Client: The target is a peptide maturation system acyl carrier-related protein from Clostridium.

Target sequence: MEAILEKTLDKQQVLDKLSEVIERRFNFSVKEISPSWENELILGSKFGFTPRELIYLFFEVQKEFNLRIPQEHILDGSFKTLAGIADSILQVYESEN

Starting nanobody, numbered sequentially: QVQLQESGGGLVQAGGSLRLSCAASGRTSSIEIMGWFRQAPGKEREFVATILRDDDYTYYTDSVKGRFTISRDNAKNTVYLQMNSLKPDDTAVYYCAATGSLGFGFTSEDFYEYWGQGTQVTVSS

Here is the predicted structure of the unmutated complex.
């Protein structure tokens, strides 16, 4: 029996894609920094991105997910962790679909 | 130390297209971000689009997304704004802007250090 899959974008799928994008674009294995890598501060010591790398990540996310992320999401602190970025992506994706 | 020169403005009917160019000269290797702003009569200058030194990284204001495309030719130190499906509301003086800074303030005119003189775009109804 072939199940009909609802086309939804869930947070774990977004996080997995983010980790893949980061590994490909920045040559960085984010899942290896901590058991809770999605909650590590991107500018923190374990993650170790610079402010320049964070800005490039913002644009890369928009390109990879084909989304325009409003700057309000940066100002509200969503871009401090990958979990926050994933929440921003989900919010924008749902409002556009 | 960076000079910007816009060209390509003009009069076009609604639904038409124009391509603006912005040639940069001087210490162009110091530029991190280039973009376009516009000022309609009686209004404040507003952000239109930006492009980072990497061609793949662009950002647009909501009202032009899907209609305008910013691009660059690094060999010519030139940035382009392809404007399609033009509307009377797009009528404005379009300004090229550039900065050597990289930051999240790129939609604010205060972020940009260098400015062109502007080129008029008029879209007739």
């Amino acid at each position: 029996m072939e199940a009909i899959l609802e086309k939804t974008l869930d947070k774990q799928q977004v996080l997995d894609k983010l980790s893949e994008v980061i590994e490909r674009r920045f040559n960085f294995s984010v899942k290896e920094i901590s058991p809770s890598w999605e909650n590590e501060l991107i500018l923190g010591s374990k993650f170790g991105f610079t402010p320049r790398e964070l800005i490039y990540l913002f644009f890369e996310v928009q390109k990879e997910f084909n989304l325009r992320i409003p700057q309000e999401h940066i100002l509200d602190g969503s871009f401090k962790t990958l979990a926050g970025i994933a929440d921003s992506i989900l919010q924008v994706y749902e409002s556009e679909n | 130390q960076v000079q910007l020169q816009e060209s390509g403005g003009g009069l076009v009917q609604a639904g038409g297209s124009l391509r603006l160019s912005c040639a940069a000269s001087g210490r162009t290797s110091s530029i991190e971000i280039m973009g376009w702003f516009r000022q309609a009569p009686g209004k404040e200058r507003e952000f239109v689009a930006t492009i980072l030194r990497d061609d793949d990284y662009t950002y647009y204001t909501d009202s032009v997304k899907g209609r305008f495309t910013i691009s660059r030719d690094n060999a010519k130190n030139t940035v382009y704004l392809q404007m399609n499906s033009l509307k009377p509301d797009d009528t404005a003086v379009y300004y090229c802007a550039a900065t050597g800074s990289l930051g999240f303030g790129f939609t604010s005119e205060d972020f940009y250090e260098y400015w062109g003189q502007g080129t008029q775009v008029t879209v007739s109804s």

Consultant: All structures and binding effects here are computed, not measured.

Client: The binder's Phe106, in CDR3, rests against target Phe58, Phe59 and Gln71. Does Phe106 to Tyr improve binding, or is it a liability?

Consultant: It's predicted to be a major liability, with no reliable bound structure. The added hydroxyl may be hard to bury beside the target's two aromatic rings.

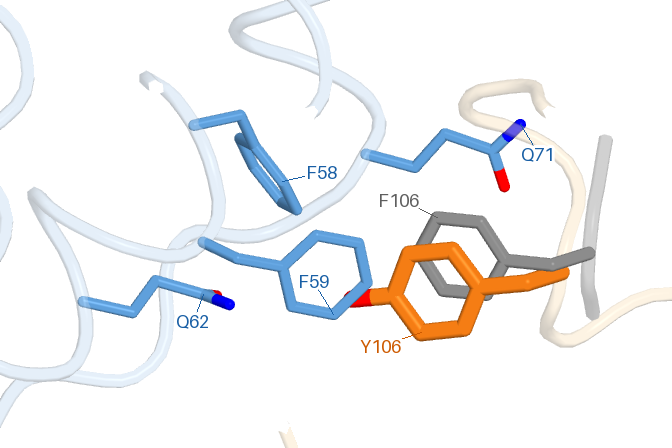
Phe106 to Tyr near target Phe58, Phe59 and Gln71, with the old side chain gray, the new one orange and target residues blue. Only one of the repeated predictions is pictured each time, with dashes for its possible hydrogen bonds; the discussion ignores those that don't recur across predictions.

Client: The binder's Arg53, in CDR2, sits near the like-charged target Arg52. Its Phe104, in CDR3, touches target Leu54, Ile55, Phe58 and Ile74, with a backbone hydrogen bond to Gln71. True or false: with Arg53 to His and Phe104 to Tyr, it binds less well than the starting design.

Consultant: True, in the prediction, and its placement becomes uncertain. Removing a repulsion could help, so I suspect the hydroxyl among greasy side chains, but neither substitution appears alone.

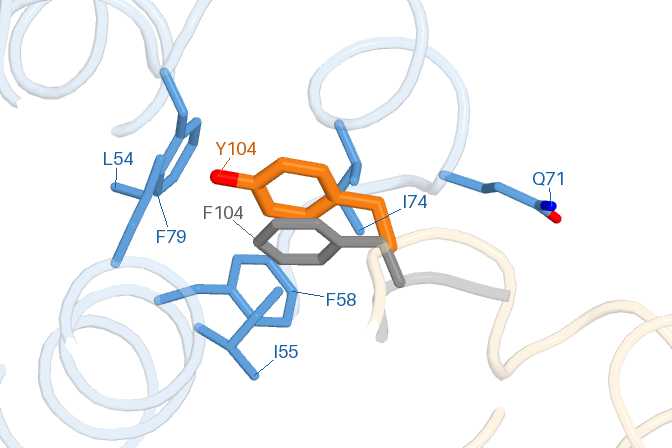
Phe104 to Tyr near target Leu54, Ile55, Phe58 and Ile74.

Client: Beside that same binder Phe104 is Gly105, which has no stable contact. Can you tell me whether Phe104 to His with Gly105 to Arg damages the interface?

Consultant: Yes, binding likely suffers badly, and no dependable pose emerges. Histidine may be too polar for that patch, or the loop may need glycine's flexibility.

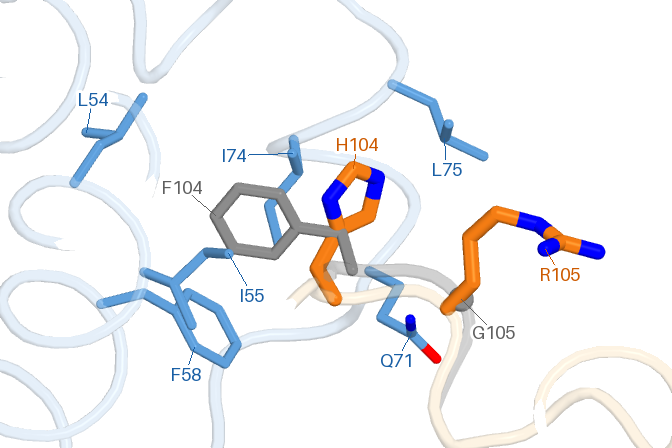
Phe104 to His and Gly105 to Arg, overlaid on the earlier pose, near target Leu54, Ile55 and Phe58.

Client: The binder's Asp56, in CDR2, makes no lasting contact. Does Asp56 to Trp help or hurt?

Consultant: It's predicted to hurt, leaving the binding mode unclear. The contacts don't explain why, though a bulky ring might disturb the loop.

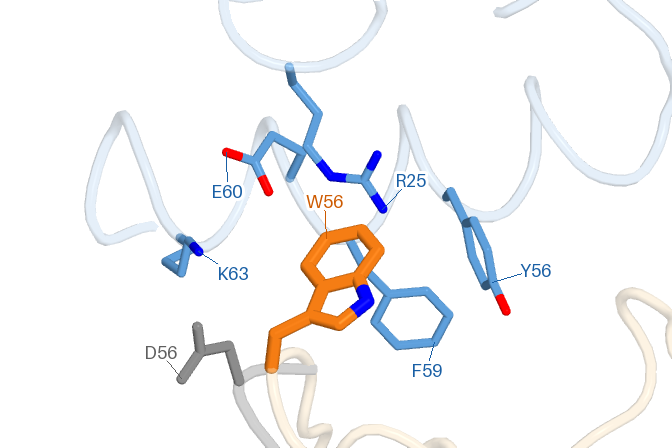
Asp56 to Trp, overlaid on the earlier pose, near target Tyr56, Phe59 and Glu60.

Client: The binder's Thr58, in CDR2, grazes target Phe59 and Gln62, and Phe104 occupies its hydrophobic patch. True or false: Thr58 to Phe with Phe104 to Leu weakens binding.

Consultant: False; predicted binding improves, making this the best design so far. The binder's Phe58 only brushes target Phe59. Leu104 keeps target Leu54, Ile55 and Phe58 and reaches Phe79, giving up Ile74 and the Gln71 bond.

Meanwhile, binder Tyr59 gains target Ile74 and a hydrogen bond to the Gln71 backbone, and binder Phe106 gains Ile55. The repulsion at target Arg52 disappears, as do binder Tyr57's bond to Arg25 and Leu102's contact with Tyr56. Leucine may let the loops settle better, but either substitution could be responsible.

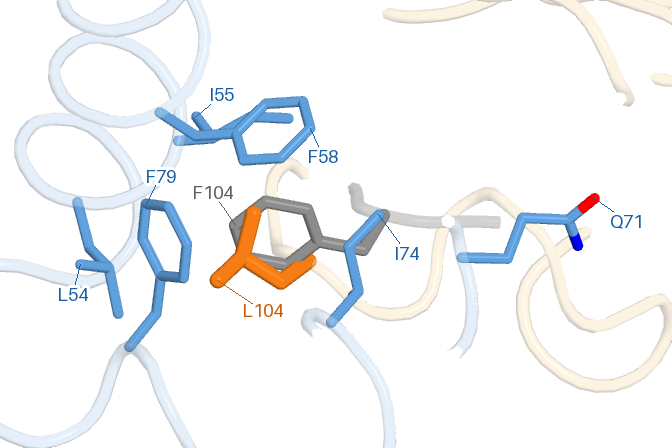
Phe104 to Leu near target Leu54, Ile55, Phe58 and Phe79.

Client: I carry both forward. In CDR2, binder Leu52 touches target Ile55, Tyr56 and Phe59. Binder Tyr57 touches target Tyr56, Phe59 and Lys63 and hydrogen-bonds to Glu60. Do Leu52 to Trp and Tyr57 to Glu damage the interface?

Consultant: Yes, binding likely suffers severely, with no credible pose. Tryptophan may crowd the helix, while glutamate removes a ring and puts negative charge near target Glu60.

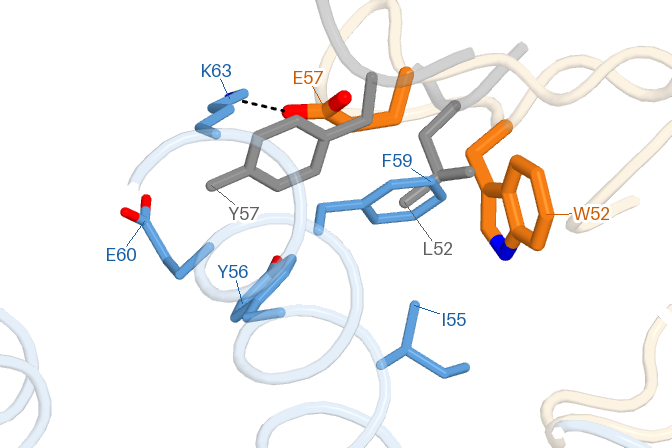
Leu52 to Trp and Tyr57 to Glu near target Ile55, Tyr56, Phe59 and Glu60.

Client: Binder Leu52 and Phe106 both touch target Ile55 and Phe59. Are Leu52 to Tyr and Phe106 to Ile an improvement or a liability?

Consultant: A large predicted liability, without a trustworthy pose. Enlarging one side chain and shrinking the other may spoil their shared fit against the helix.

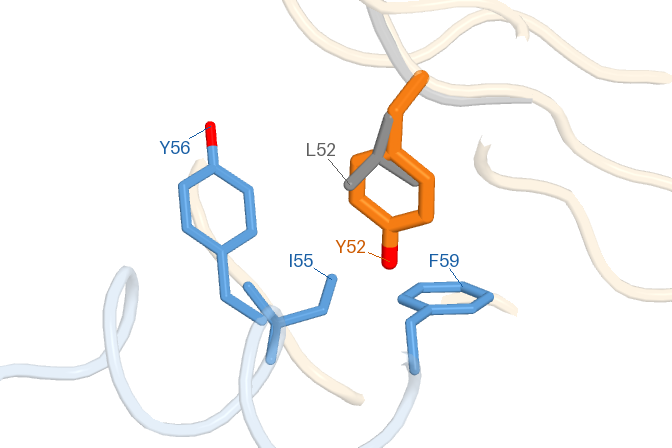
Leu52 to Tyr, overlaid on the earlier pose, near target Ile55, Tyr56 and Phe59.

Client: Binder Tyr57 lies against target Tyr56 and Phe59, and Leu104 against Leu54, Ile55, Phe58 and Phe79. True or false: with Tyr57 to Leu and Leu104 to Val, this variant binds less well than the best design so far.

Consultant: True, much less well by prediction, and it finds no clear placement. Leucine cannot bond to target Glu60, and valine may be too short for its patch. Either could be the cause.

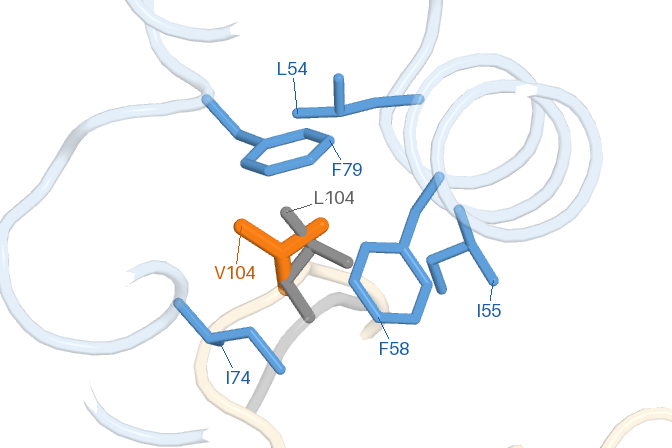
Leu104 to Val near target Leu54, Ile55, Phe58 and Phe79.

Client: The binder's Tyr59, in CDR2, touches target Phe58, Phe59, Gln62, Arg68, Gln71 and Ile74. It hydrogen-bonds to Arg68 and the backbones of Ile69 and Gln71. Would you say Tyr59 to Phe damages the interface?

Consultant: Yes, binding likely suffers. The ring still meets target Phe58, Phe59, Arg68 and Ile74, but the hydrogen bonds vanish, along with the Gln62 and Gln71 contacts. As only the hydroxyl is removed, it probably anchors this stretch of the target.

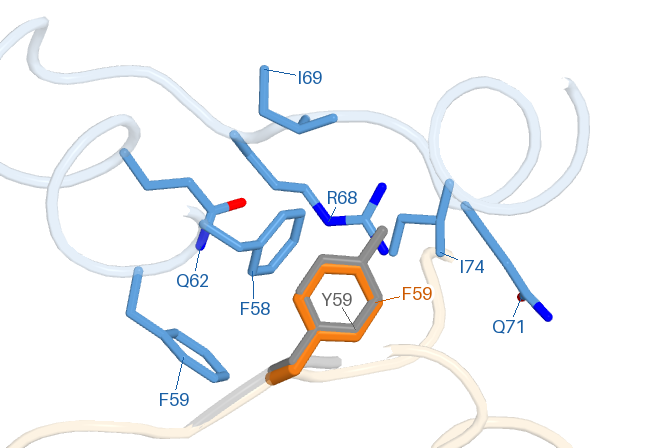
Tyr59 to Phe near target Phe58, Arg68, Ile69 and Gln71.

Client: Binder Tyr59 has those bonds, and Leu52 meets target Ile55, Tyr56 and Phe59. Does Leu52 to Ile with Tyr59 to His strengthen binding or weaken it?

Consultant: It's expected to weaken it greatly, and the pose is unresolved. Histidine probably cannot reach tyrosine's bonding partners, though isoleucine's different branching may contribute.

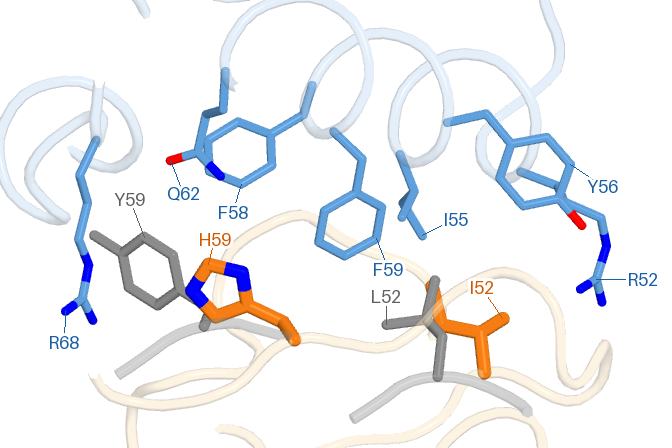
Leu52 to Ile and Tyr59 to His near target Ile55, Phe59 and Arg68.

Client: Binder Tyr59 bonds to the positively charged target Arg68. True or false: Tyr59 to Asp lowers affinity.

Consultant: True, predicted affinity drops sharply, with no convincing complex. Aspartate's charge could attract arginine, but it probably lacks the reach and cannot replace the ring's packing.

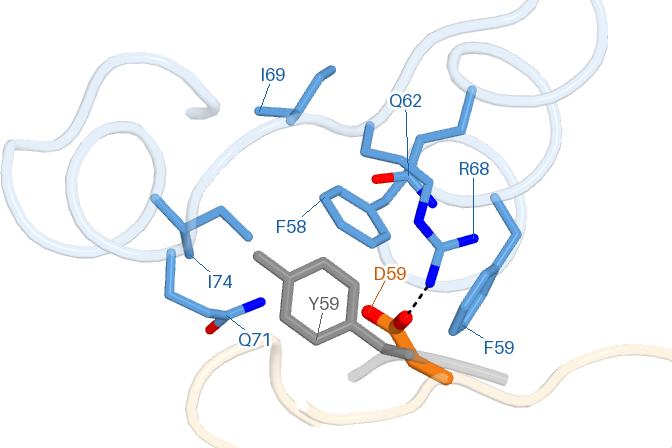
Tyr59 to Asp near target Phe58, Phe59 and Arg68.

Client: Binder Tyr57 bonds to target Glu60, while binder Phe58 just skims target Phe59. Can you tell me whether Tyr57 to Phe, with Phe58 to Thr as at the start, harms the interface?

Consultant: Yes, binding likely suffers heavily, and the pose is unreliable. Losing the Glu60 bond is a plausible cause, but the binder's Phe58 may matter more than its light contact suggests.

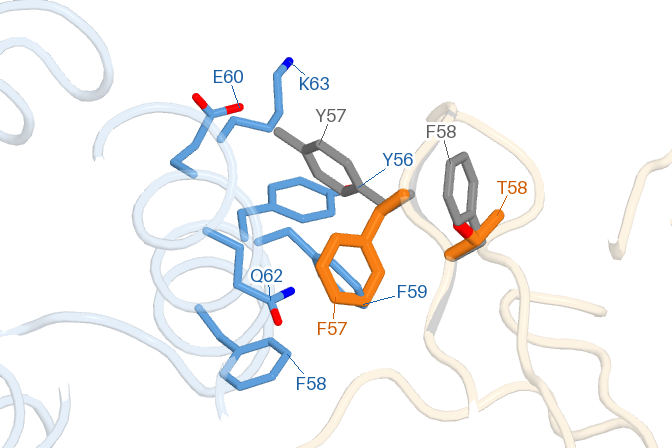
Tyr57 to Phe and Phe58 to Thr, overlaid on the earlier pose, near target Tyr56, Phe59 and Glu60.

Client: In CDR3, binder Leu102 touches target Arg52 and Ile55, and Thr107 touches Gln71. Do Leu102 to Ile and Thr107 to Val improve binding, or are they a liability?

Consultant: They improve predicted binding, so this becomes the best design so far. Ile102 keeps the same partners, while Val107 adds target Ile74 and Leu75. Binder Leu52 loses target Tyr56, and binder Phe106 loses Phe59. Replacing threonine's hydroxyl with a methyl plausibly suits the hydrophobic surface, although Ile102 may share the credit.

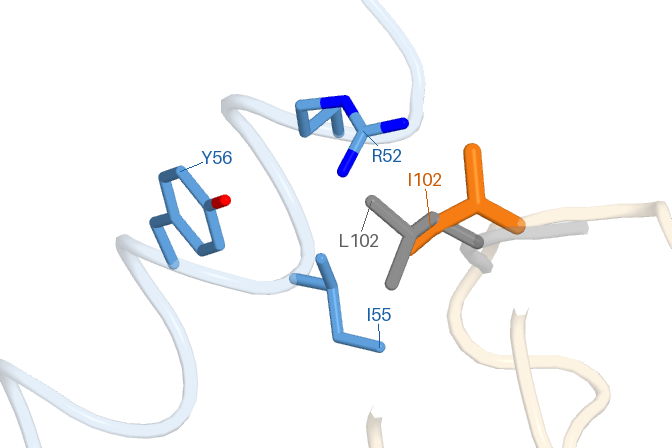
Leu102 to Ile near target Arg52, Ile55 and Tyr56.

Client: I keep those too. The binder's Glu113, in CDR3, has no regular target partner. True or false: Glu113 to Asp makes it bind less well.

Consultant: False; it's predicted to bind about as well. Aspartate keeps the charge and also stays clear of the target, so Glu113 remains.

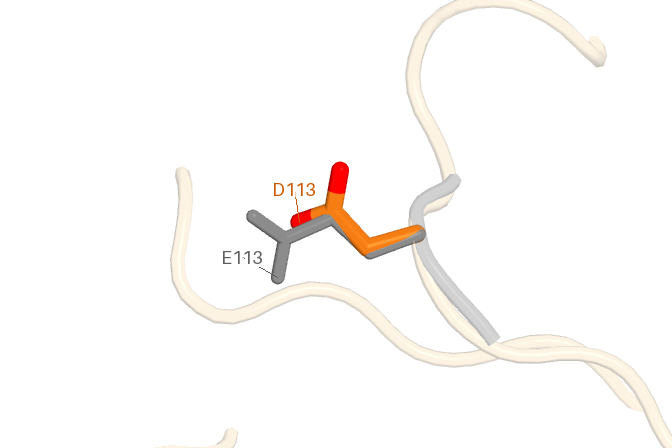
Glu113 to Asp, with no target residue close enough to draw.

Client: Binder Tyr57 now touches target Tyr56 and Phe59, and Leu104 still meets Leu54, Ile55, Phe58 and Phe79. Do Tyr57 to Phe and Leu104 to Phe damage the interface?

Consultant: Yes, binding likely suffers greatly, with no settled pose. The starting design accommodates Phe104, and both variants with Phe57 fare poorly. That points to tyrosine's hydroxyl without isolating it.

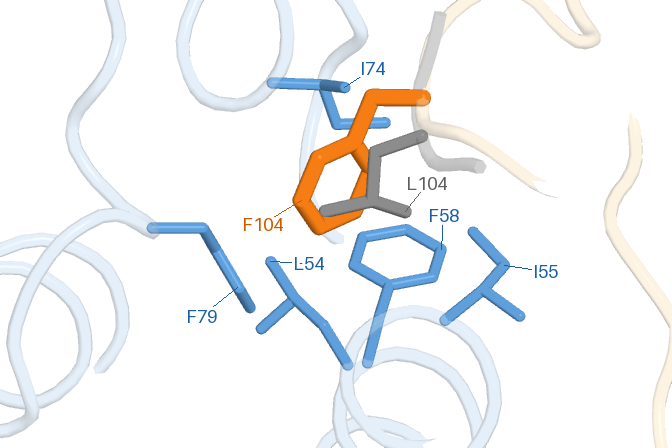
Leu104 to Phe near target Leu54, Ile55, Phe58 and Phe79.

Client: Binder Phe58 lightly touches target Phe59, and binder Tyr59 bonds to Arg68, Ile69 and Gln71. Is Phe58 to Thr with Tyr59 to Val a gain or a loss?

Consultant: A large predicted loss, and the complex is poorly defined. Valine supplies neither ring nor hydroxyl, which fits the other results at 59, though the reversion may add to it.

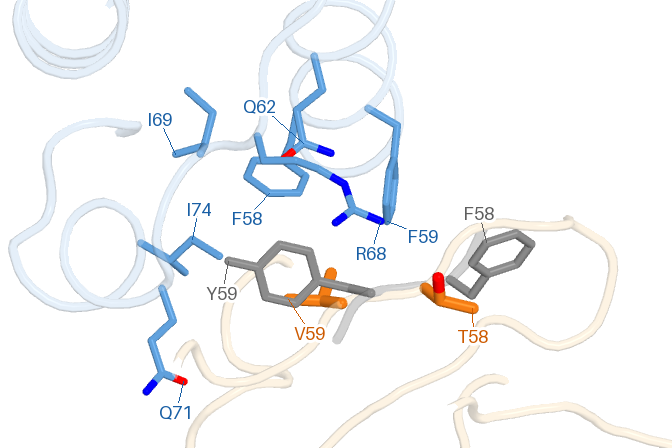
Phe58 to Thr and Tyr59 to Val near target Phe58, Phe59 and Arg68.

Client: The binder's Ser29, in CDR1, has no consistent contact. True or false: Ser29 to Phe reduces binding.

Consultant: False; modelled binding is about the same. The ring finds no partner either, presumably being too far away, and Ser29 stays.

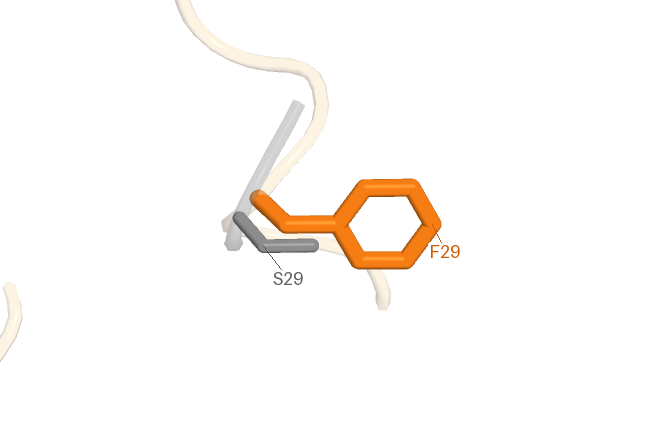
Ser29 to Phe, with no target residue close enough to draw.

Client: The binder's Glu32, in CDR1, forms a salt bridge with target Arg52, and Leu104 sits in its hydrophobic patch. Would you say Glu32 to Asp with Leu104 to Glu damages the interface?

Consultant: Yes, binding likely suffers badly. Asp32 preserves the bridge, but Glu104 touches only target Leu54. Binder Leu52 and Phe106 pick up target Tyr56 and Ile74 respectively, and binder Lys65 comes near the like-charged Arg68. A charge in the greasy patch is the likeliest problem.

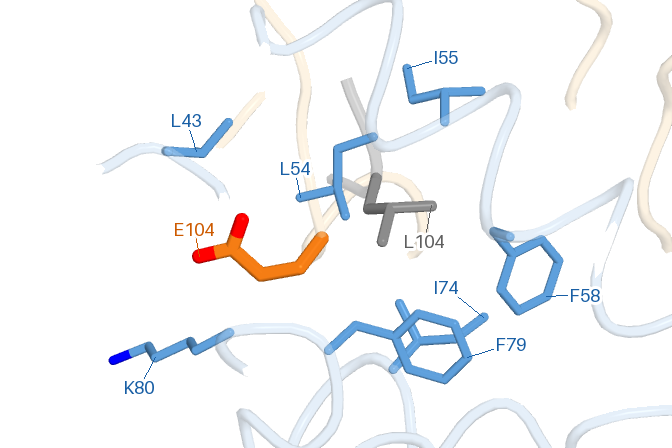
Leu104 to Glu near target Leu54, Ile55, Phe58 and Phe79.

Client: The binder's Asp55, in CDR2, holds no steady contact. Does Asp55 to Gln improve binding, or is it a liability?

Consultant: It improves predicted binding and is kept. Gln55 lies against target Tyr56, and binder Leu52 regains that ring too. A longer, uncharged side chain probably suits the aromatic surface better.

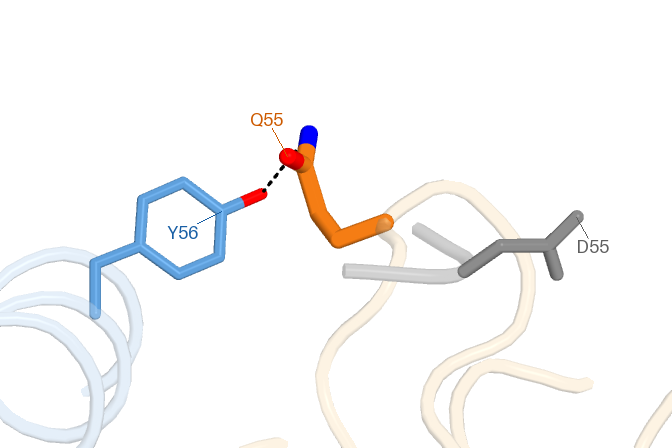
Asp55 to Gln near target Tyr56, with the old binder overlaid on the new pose.

Client: Which design is best overall?

Consultant: That one, combining Asp55 to Gln, Thr58 to Phe, Leu102 to Ile, Phe104 to Leu and Thr107 to Val. It's predicted to bind far better than the start, with a confidently modelled interface.

Final sequence: QVQLQESGGGLVQAGGSLRLSCAASGRTSSIEIMGWFRQAPGKEREFVATILRDQDYFYYTDSVKGRFTISRDNAKNTVYLQMNSLKPDDTAVYYCAATGSIGLGFVSEDFYEYWGQGTQVTVSS

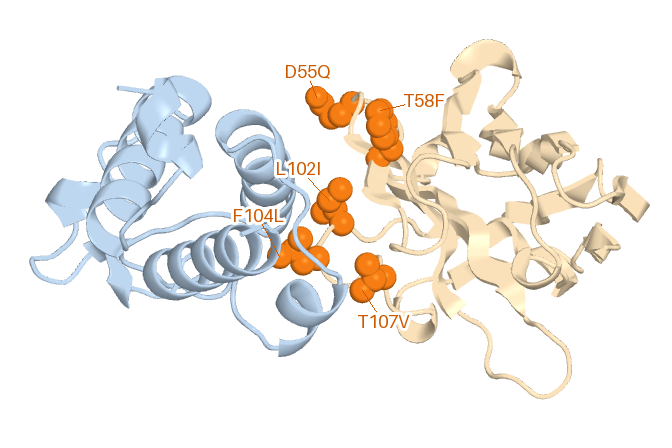
The whole final complex, with the target pale blue, the binder pale orange and the changed side chains as orange spheres.

Client: What does this target want from a binder?

Consultant: The predictions favor well-fitted hydrophobic side chains over target Leu54, Ile55, Phe58, Phe59, Ile74, Leu75 and Phe79. The binder supplies Leu52, Ile102, Leu104, Phe106 and Val107, though the evidence for most comes from paired substitutions.

They also favor tyrosines where packing meets hydrogen bonding. Binder Tyr59, reaching target Arg68 and the Ile69 and Gln71 backbones, is the clearest case, and Tyr57, reaching Glu60, is a probable one. Around the edge, binder Gln55 covers target Tyr56, while acidic Glu32 and Asp62 pair with target Arg52 and Arg68.

They argue against replacing either tyrosine, adding a hydroxyl at binder position 106 or placing tryptophan at 56, and less directly against polar or charged groups at 104 and large rings at 52. The substitutions at 29 and 113, away from the target, make little predicted difference.